Designing a nanobody against ribosomal protein uS15

An arginine near the end of the target's last helix stood at the center of this binding site, offering a charged tip, a long hydrocarbon stem and an accessible backbone. The target was small ribosomal subunit protein uS15 from Pseudomonadota, and the binder was a 124-residue nanobody (VHH). All structures and outcomes here were computed, and none was confirmed by experiment.

Target sequence: MSLSTEKKAAIVAEFGRDAKDTGSSEVQIALLTAQINHLQAHFAEHKKDHHGRRGLLRMVSRRRKLLDYLKRTDLALYQSTIARLGLRR

Starting nanobody: QVQLVESGGGLVQPGGSLRLSCAASGFAFEYLAMNWVRQPPGKGLEWVSAINPNGSSTYYADSVEGRFTIIRDNDKKMVYLQMTSLKTEDTAVYYCARVKVPRNSPSGPEIDPEGQGTQVTVSS

Here is the predicted structure of the unmutated complex.
């Protein structure tokens, strides 16, 4: 269900300032996006997993909040982040 | 190390079809949008198409919409560009690319080629 340590490390390396940058908004957005995409395929096939679906909805809400924050604080990084992750508003 | 290897180009007559391939390694491919860009002879880079990480959304430049289709296979770390109804103005070197963020700069997104590209020539 969750991302492997290896996959998380690859995402941090790709989106962070360095391999240890796990806390920045763009890294958290990238990690959430990967988890959301992974889980969406699961719930398309297992529609009666209501507990797991509520966890997915909380992740989507958290990502939206982080995106809103990033848009307010660093518009260029926001635009780059959504372009790299293929996100739409 | 990041590698993007384009292939599938060639010489084709107008109206013809080609399928370009891009093999990716060394980065978090499945978590990034991927793009095709092209460089016509004597001109700068021109964006062609993009696909989001899970493949559910695709985007095209007006000049290719309806003729080109972008596809990805995350298990194989491949991106494809299916081209049909090719025109002489489609002649270019084609590159797959990801969006990059310049380090220590608040600049907007950049799409720079990382591979050697594949030549597509559309000529009678």
């Amino acid at each position: 269900m969750s991302l492997s340590t290896e996959k998380k490390a690859a995402i941090v390396a790709e989106f962070g300032r360095d391999a240890k940058d796990t806390g920045s908004s763009e890294v958290q957005i990238a990690l959430l996006t990967a988890q959301i995409n992974h889980l969406q395929a699961h719930f398309a096939e297992h529609k009666k997993d209501h507990h797991g679906r509520r966890g997915l909805l909380r992740m989507v809400s958290r990502r939206r909040k982080l995106l809103d924050y990033l848009k307010r604080t660093d518009l260029a990084l926001y635009q780059s982040t959504i372009a790299r992750l293929g996100l739409r508003r | 190390q990041v590698q993007l290897v384009e292939s599938g180009g060639g010489l084709v007559q107008p109206g013809g079809s080609l399928r370009l391939s891009c093999a990716a390694s060394g980065f978090a491919f499945e978590y990034l949008a991927m793009n095709w860009v092209r460089q016509p002879p004597g001109k700068g880079l021109e964006w062609v198409s993009a696909i989001n990480p899970n493949g559910s959304s695709t985007y095209y430049a007006d000049s290719v919409e309806g003729r080109f289709t972008i596809i990805r296979d995350n298990d194989k770390k491949m991106v494809y560009l299916q081209m049909t109804s090719l025109k002489t103005e489609d002649t270019a070197v084609y590159y797959c690319a990801r969006v990059k963020v310049p380090r220590n700069s608040p600049s907007g997104p950049e799409i720079d080629p990382e591979g050697q590209g594949t030549q597509v020539t559309v000529s009678s």

Residues are numbered sequentially along each chain, without an antibody numbering scheme. At the start, the binder's Leu32, Val99 and Val101 surrounded that arginine, Arg84, while its Ala33 made a backbone-to-backbone hydrogen bond with it. Nearby, binder Arg98 formed a salt bridge with target Glu14. All replacements below were made in the binder.

1. L32D, S57D and V101Q together were predicted to impair binding severely relative to the start. Leu32 had rested against the target's Glu14, Phe15 and Arg84, and Val101 against Arg84, while Ser57 had no steady partner. The variant could not be placed reliably. A carboxylate beside Glu14 may have been repelled, but its effect was not isolated.

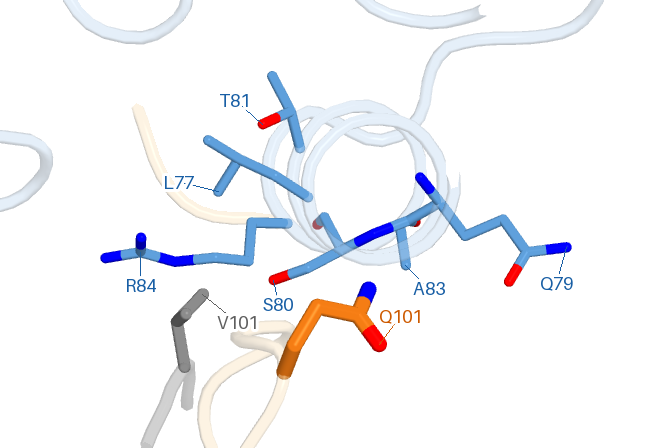
V101Q laid onto the earlier pose, with the old side chain gray, the new one orange, and target residues including Ser80 and Arg84 blue. Throughout, dashed lines are the polar contacts of just the one model drawn; the discussion ignores those that don't recur across predictions.

2. Y31K with S107G gave a large predicted loss. Tyr31 had lain against target Lys7, Ile11 and Ala34, whereas Ser107 had no lasting contact. No clear pose emerged, plausibly because lysine removed an aromatic surface and brought positive charge toward Lys7.

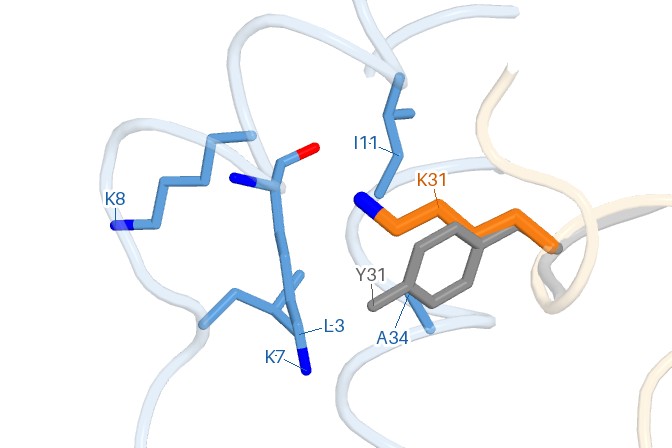
Y31K overlaid on the earlier pose, near target Lys7, Ile11 and Ala34.

3. L32I and S57D were computed to be unfavorable, and the binding geometry became uncertain. Isoleucine is as hydrophobic as leucine but branches closer to the backbone, so it may have fitted less well against target Glu14, Phe15 and Arg84. S57D could also have contributed.

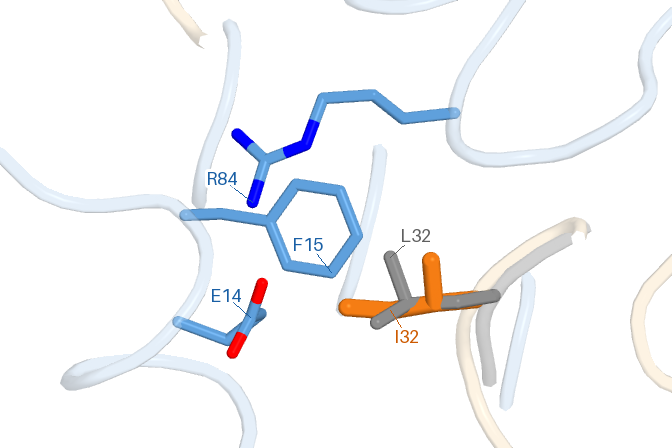
L32I beside target Glu14, Phe15 and Arg84.

4. The combination of P53A, S57G and K100R was predicted to impair binding. Pro53 had leaned on target Leu85, and Lys100 had only grazed target Ser80. Losing a proline while gaining a glycine may have loosened the binder's loop, although there was no dependable pose to check this against.

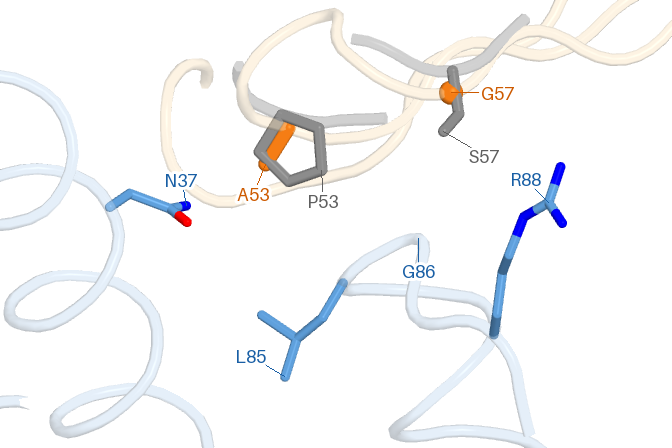
P53A and S57G with target Asn37, Leu85, Gly86 and Arg88.

5. A28L, P53K and V101H produced a large predicted loss and no trustworthy placement. The compact original residues had touched target Glu14, Leu85 and Arg84, respectively. Every replacement was bulkier, which made crowding a possible cause.

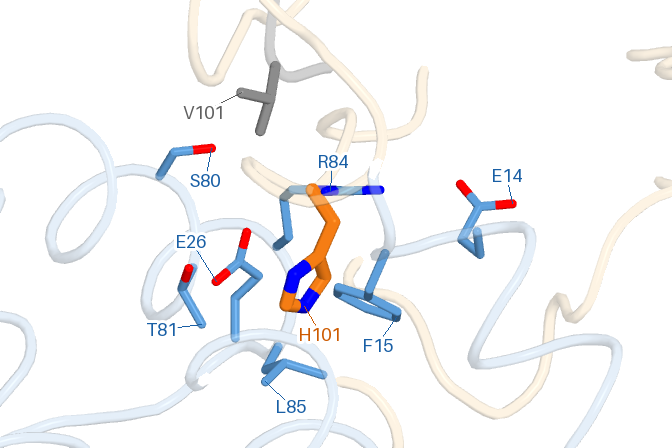
V101H superimposed on the earlier pose, among target Glu14, Phe15 and Arg84.

6. S57R, V101P and P106D were computed to be strongly unfavorable. Of the original residues, only Val101 had made substantial contact, with target Arg84; Pro106 had just brushed target Ala76. With the new arrangement unresolved, the contacts could not identify the cause.

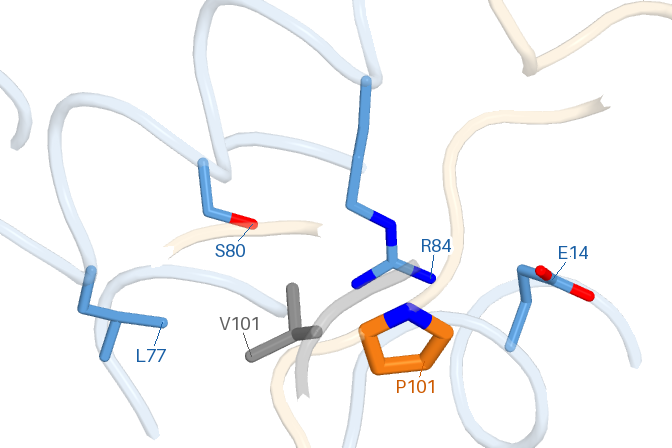
V101P laid onto the earlier pose, near target Leu77, Ser80 and Arg84.

7. A28M, Y31Q and Y59E were predicted to impair binding greatly, leaving the starting nanobody as the best design so far. They removed the ring lying on target Lys7, Ile11 and Ala34 and the ring on target Arg88, and added bulk beside Glu14. Any of these might explain why no convincing pose was found.

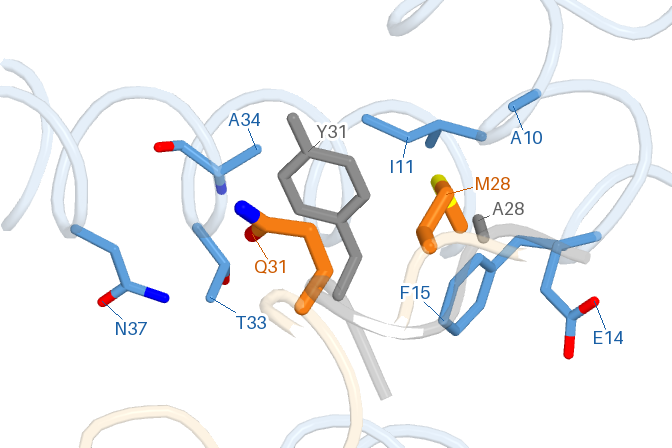
Y31Q and A28M with target Ala10, Ile11, Glu14 and Ala34.

8. N54L with S57Y left predicted binding about the same and was not kept. Leu54 settled against target Asn37, where Asn54 had only skimmed Asn37 and Gln40. Tyr57, like the serine before it, found no steady partner.

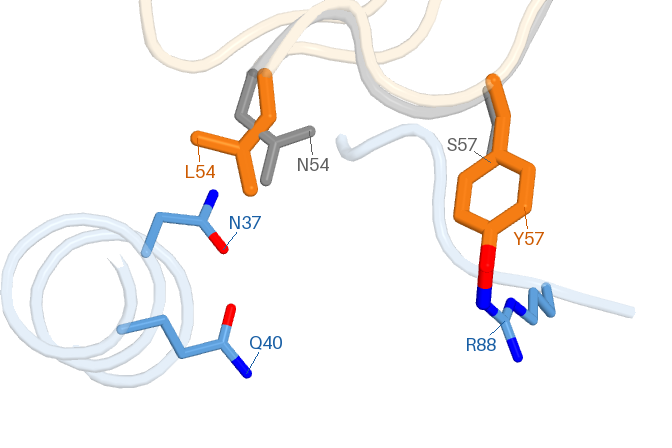
N54L and S57Y with target Asn37, Gln40 and Arg88.

9. N54D alone was computed to be roughly neutral and was also set aside. Asp54 contacted target Asn37, as leucine had. Similar outcomes with an amide, a hydrocarbon and an acid suggested that this position had little chemical preference.

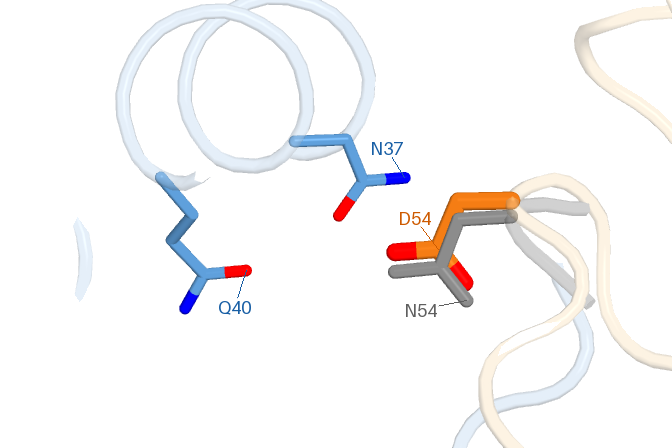
N54D beside target Asn37 and Gln40.

10. V101P alone was predicted to improve binding and was carried forward. Pro101 retained valine's contact with target Arg84, and the neighboring binder Pro102 now lay against Leu77 and Arg84. Proline restricts the backbone and may have held the loop in a better shape. The loss in round 6 therefore seemed to depend on the accompanying replacements.

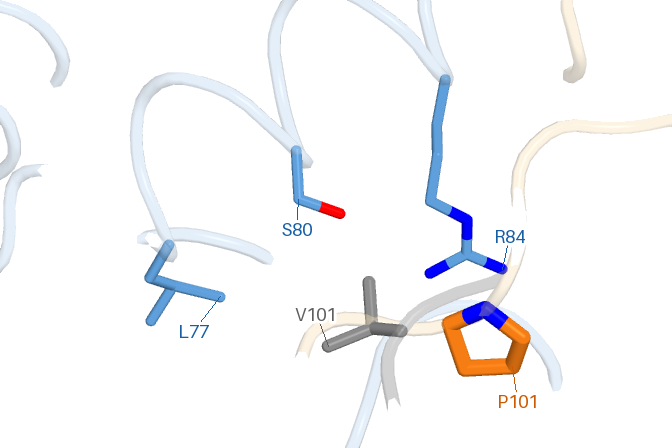
V101P with target Leu77, Ser80 and Arg84.

11. Y31F, N52S and P102Y brought a predicted gain, and all three joined the best design so far. Phe31 covered target Lys7, Ile11 and Ala34, whereas Tyr31 in the preceding design reached only Ile11 and Ala34. Tyr102 spread over target Ala76, Leu77 and Ser80, giving up proline's contact with Arg84, and binder Val99 gained a backbone hydrogen bond to Arg84. Ser52 touched target Gly86 more lightly than asparagine had. Broader aromatic coverage of the helices may have helped, but no single replacement could be credited.

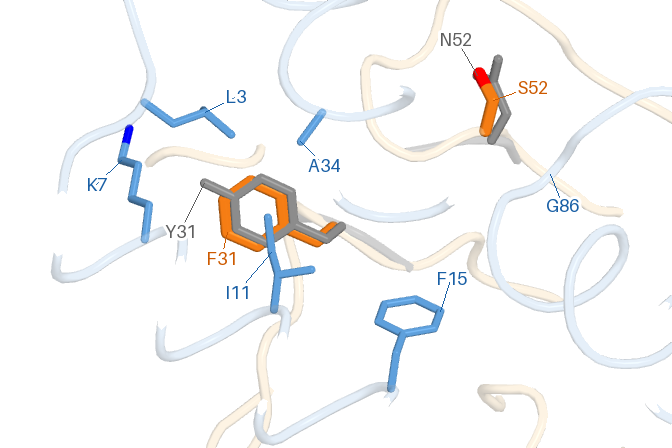
Y31F and N52S with target Lys7, Ile11, Ala34 and Gly86.

12. E30D made no appreciable difference to predicted binding and was not retained. The shorter aspartate lost the salt bridge that Glu30 had formed with target Lys7. That pairing apparently contributed little, as is common when charges are exposed to water.

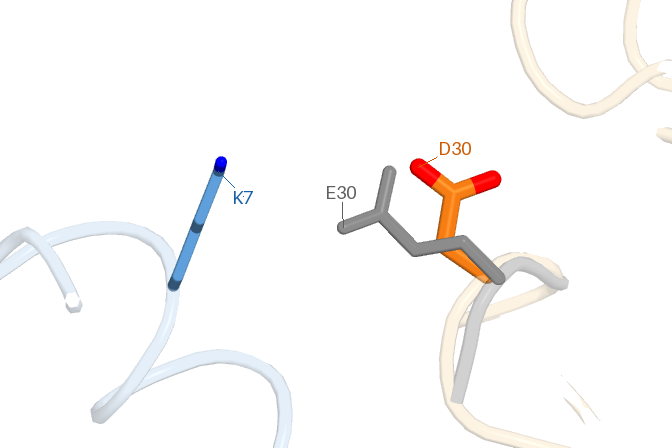
E30D near target Lys7.

13. L32A and P101Q were computed to be highly unfavorable. Ala32 lost leucine's contact with target Phe15 and scarcely reached Glu14 and Arg84. Gln101 lay against Phe15, Leu77 and Arg84, hydrogen bonding to Arg84 and the Phe15 backbone. Binder Tyr102 exchanged its packing on target Ala76, Leu77 and Ser80 for a backbone hydrogen bond with Leu77. The new polar bonds apparently could not make up for lost hydrophobic packing, lost loop rigidity, or both.

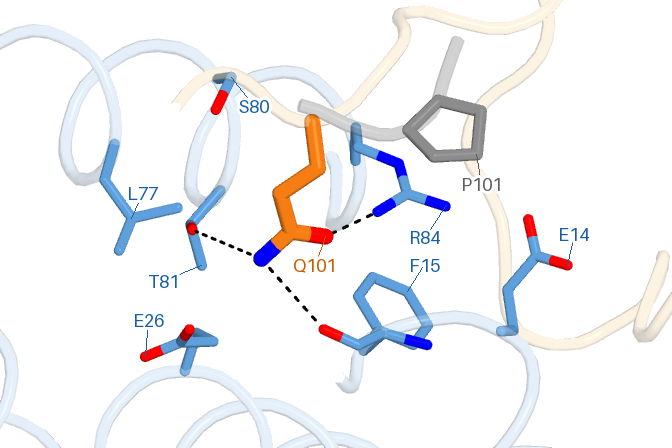
P101Q among target Phe15, Leu77 and Arg84.

14. F27I, F31P and R103T led to a large predicted loss, with no credible binding orientation. Phe27 had been at the fringe of target Glu14, and Arg103 had rested on target Arg17. Removing the Phe31 ring from Lys7, Ile11 and Ala34 was a likely contributor, though not separable from the rest.

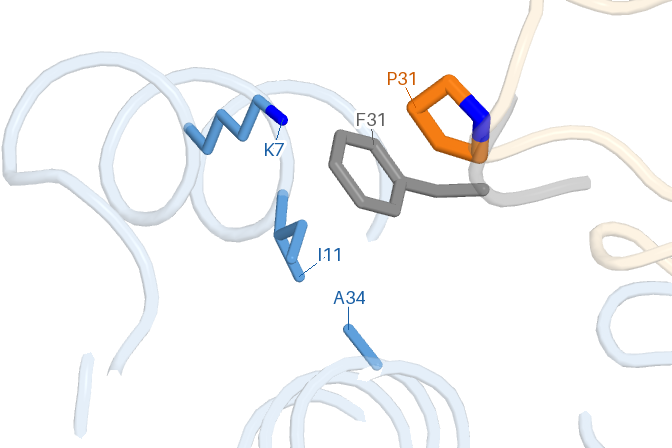
F31P overlaid on the earlier pose, with target Lys7, Ile11 and Ala34.

15. A28V was predicted to impair binding. Val28 kept alanine's contact with target Glu14 and also reached Ala10, so the contacts alone did not explain the result. A preference for a small side chain would fit this round and the combinations containing leucine or methionine here.

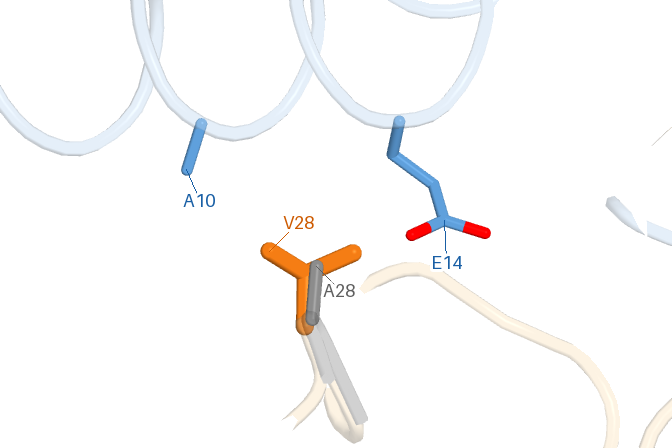
A28V against target Ala10 and Glu14.

16. P106D with E110R was computed to be favorable, and both replacements were carried forward. Asp106 only grazed target Ala76, where Pro106 by then had no steady contact, and neither Glu110 nor Arg110 engaged the target consistently. Direct contacts did not account for the gain; an effect on loop shape or charge distribution was possible.

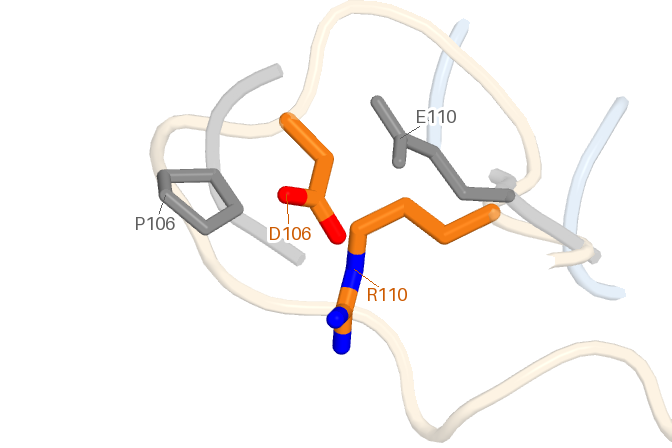
P106D and E110R, with no target residue near enough to be drawn.

17. P109N resulted in a predicted loss. Pro109 had sat on target Gln79, Ser80 and Ala83. Asn109 stayed against Gln79 and Ser80 and added a hydrogen bond to the Ser80 backbone, but lost Ala83. A rigid, nonpolar ring seemed to suit this helical surface better than an amide, which must shed water to form its bond.

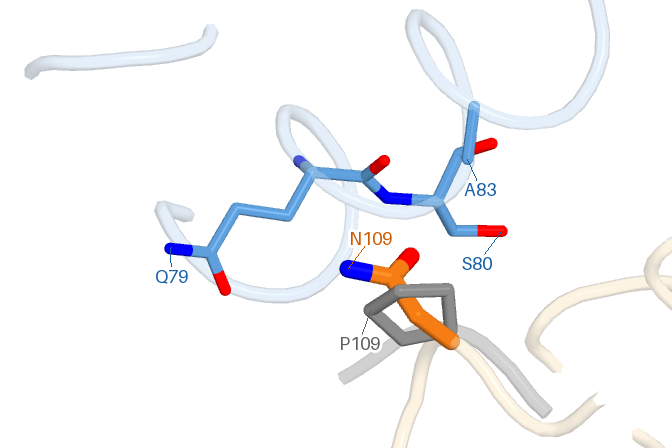
P109N beside target Gln79, Ser80 and Ala83.

18. F31I was predicted to impair binding sharply. Ile31 still met target Ile11 and Ala34, but traded Lys7 for Leu85. Binder Ala28 also lost its packing and backbone hydrogen bond with Glu14, and binder Asn54 came away from Asn37. This single replacement suggested that hydrophobicity was insufficient, and that a flat ring helped seat the surrounding interface.

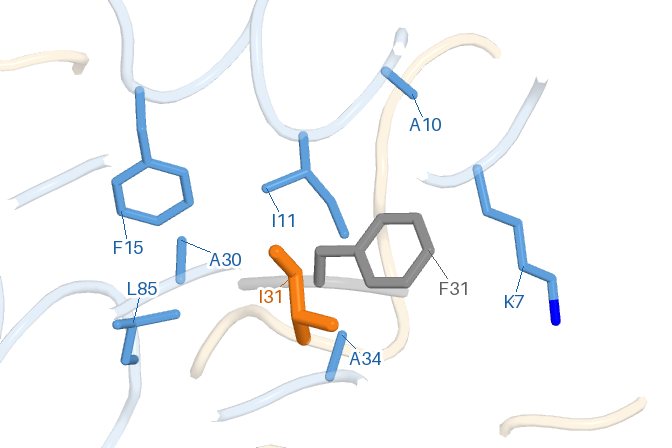
F31I among target Lys7, Ile11, Ala34 and Leu85.

19. K100Y was computed to be unfavorable. Both lysine and tyrosine made only glancing contact with target Ser80 and Arg84, but the backbone hydrogen bond from binder Ala28 to target Glu14 disappeared. The cost may thus have been indirect, through a shift in how the loops sat.

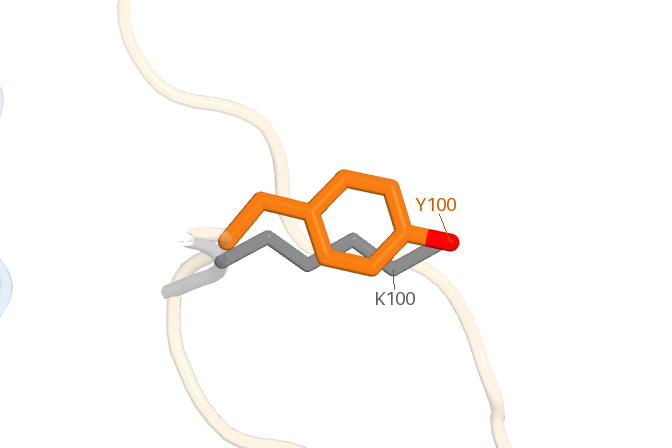
K100Y, with no target residue within drawing distance.

The best design overall came from round 16. It carried Y31F, N52S, V101P, P102Y, P106D and E110R, and showed a large predicted gain over the start, with a confidently modelled interface.

Final nanobody: QVQLVESGGGLVQPGGSLRLSCAASGFAFEFLAMNWVRQPPGKGLEWVSAISPNGSSTYYADSVEGRFTIIRDNDKKMVYLQMTSLKTEDTAVYYCARVKPYRNSDSGPRIDPEGQGTQVTVSS

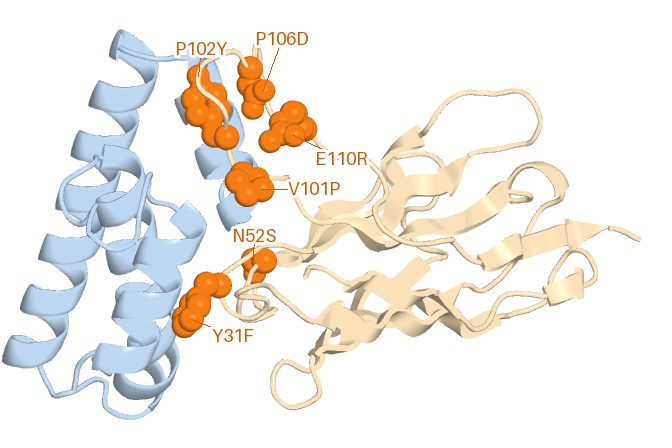
The whole final complex, with the target pale blue, the binder pale orange, and side chains that differ from the start as orange spheres.

Against this target, the predictions favored a nonpolar enclosure for Arg84, built from the binder's Leu32, Val99 and Pro101 and secured by backbone hydrogen bonds from Ala33 and Val99. They favored an aromatic ring at binder position 31 over target Lys7, Ile11 and Ala34, and a small alanine at position 28 beside target Glu14, which also paired with binder Arg98. Along the target's last helix, the preferred design placed Tyr102 over Ala76, Leu77 and Ser80, and Pro109 over Gln79, Ser80 and Ala83. Its Pro53 and Tyr59 met target Leu85 and Gly86. Binder Asp106 and Arg110 were favored as a pair despite little direct contact, while positions 30 and 54 tolerated the replacements tried.

The predictions disfavored losing the ring at binder position 31, enlarging position 28, and placing tyrosine at 100 or asparagine at 109. Every variant lacking Leu32 also fared worse, although each carried other replacements. Extra hydrogen bonds were not predicted to pay off when they came at the expense of close nonpolar packing.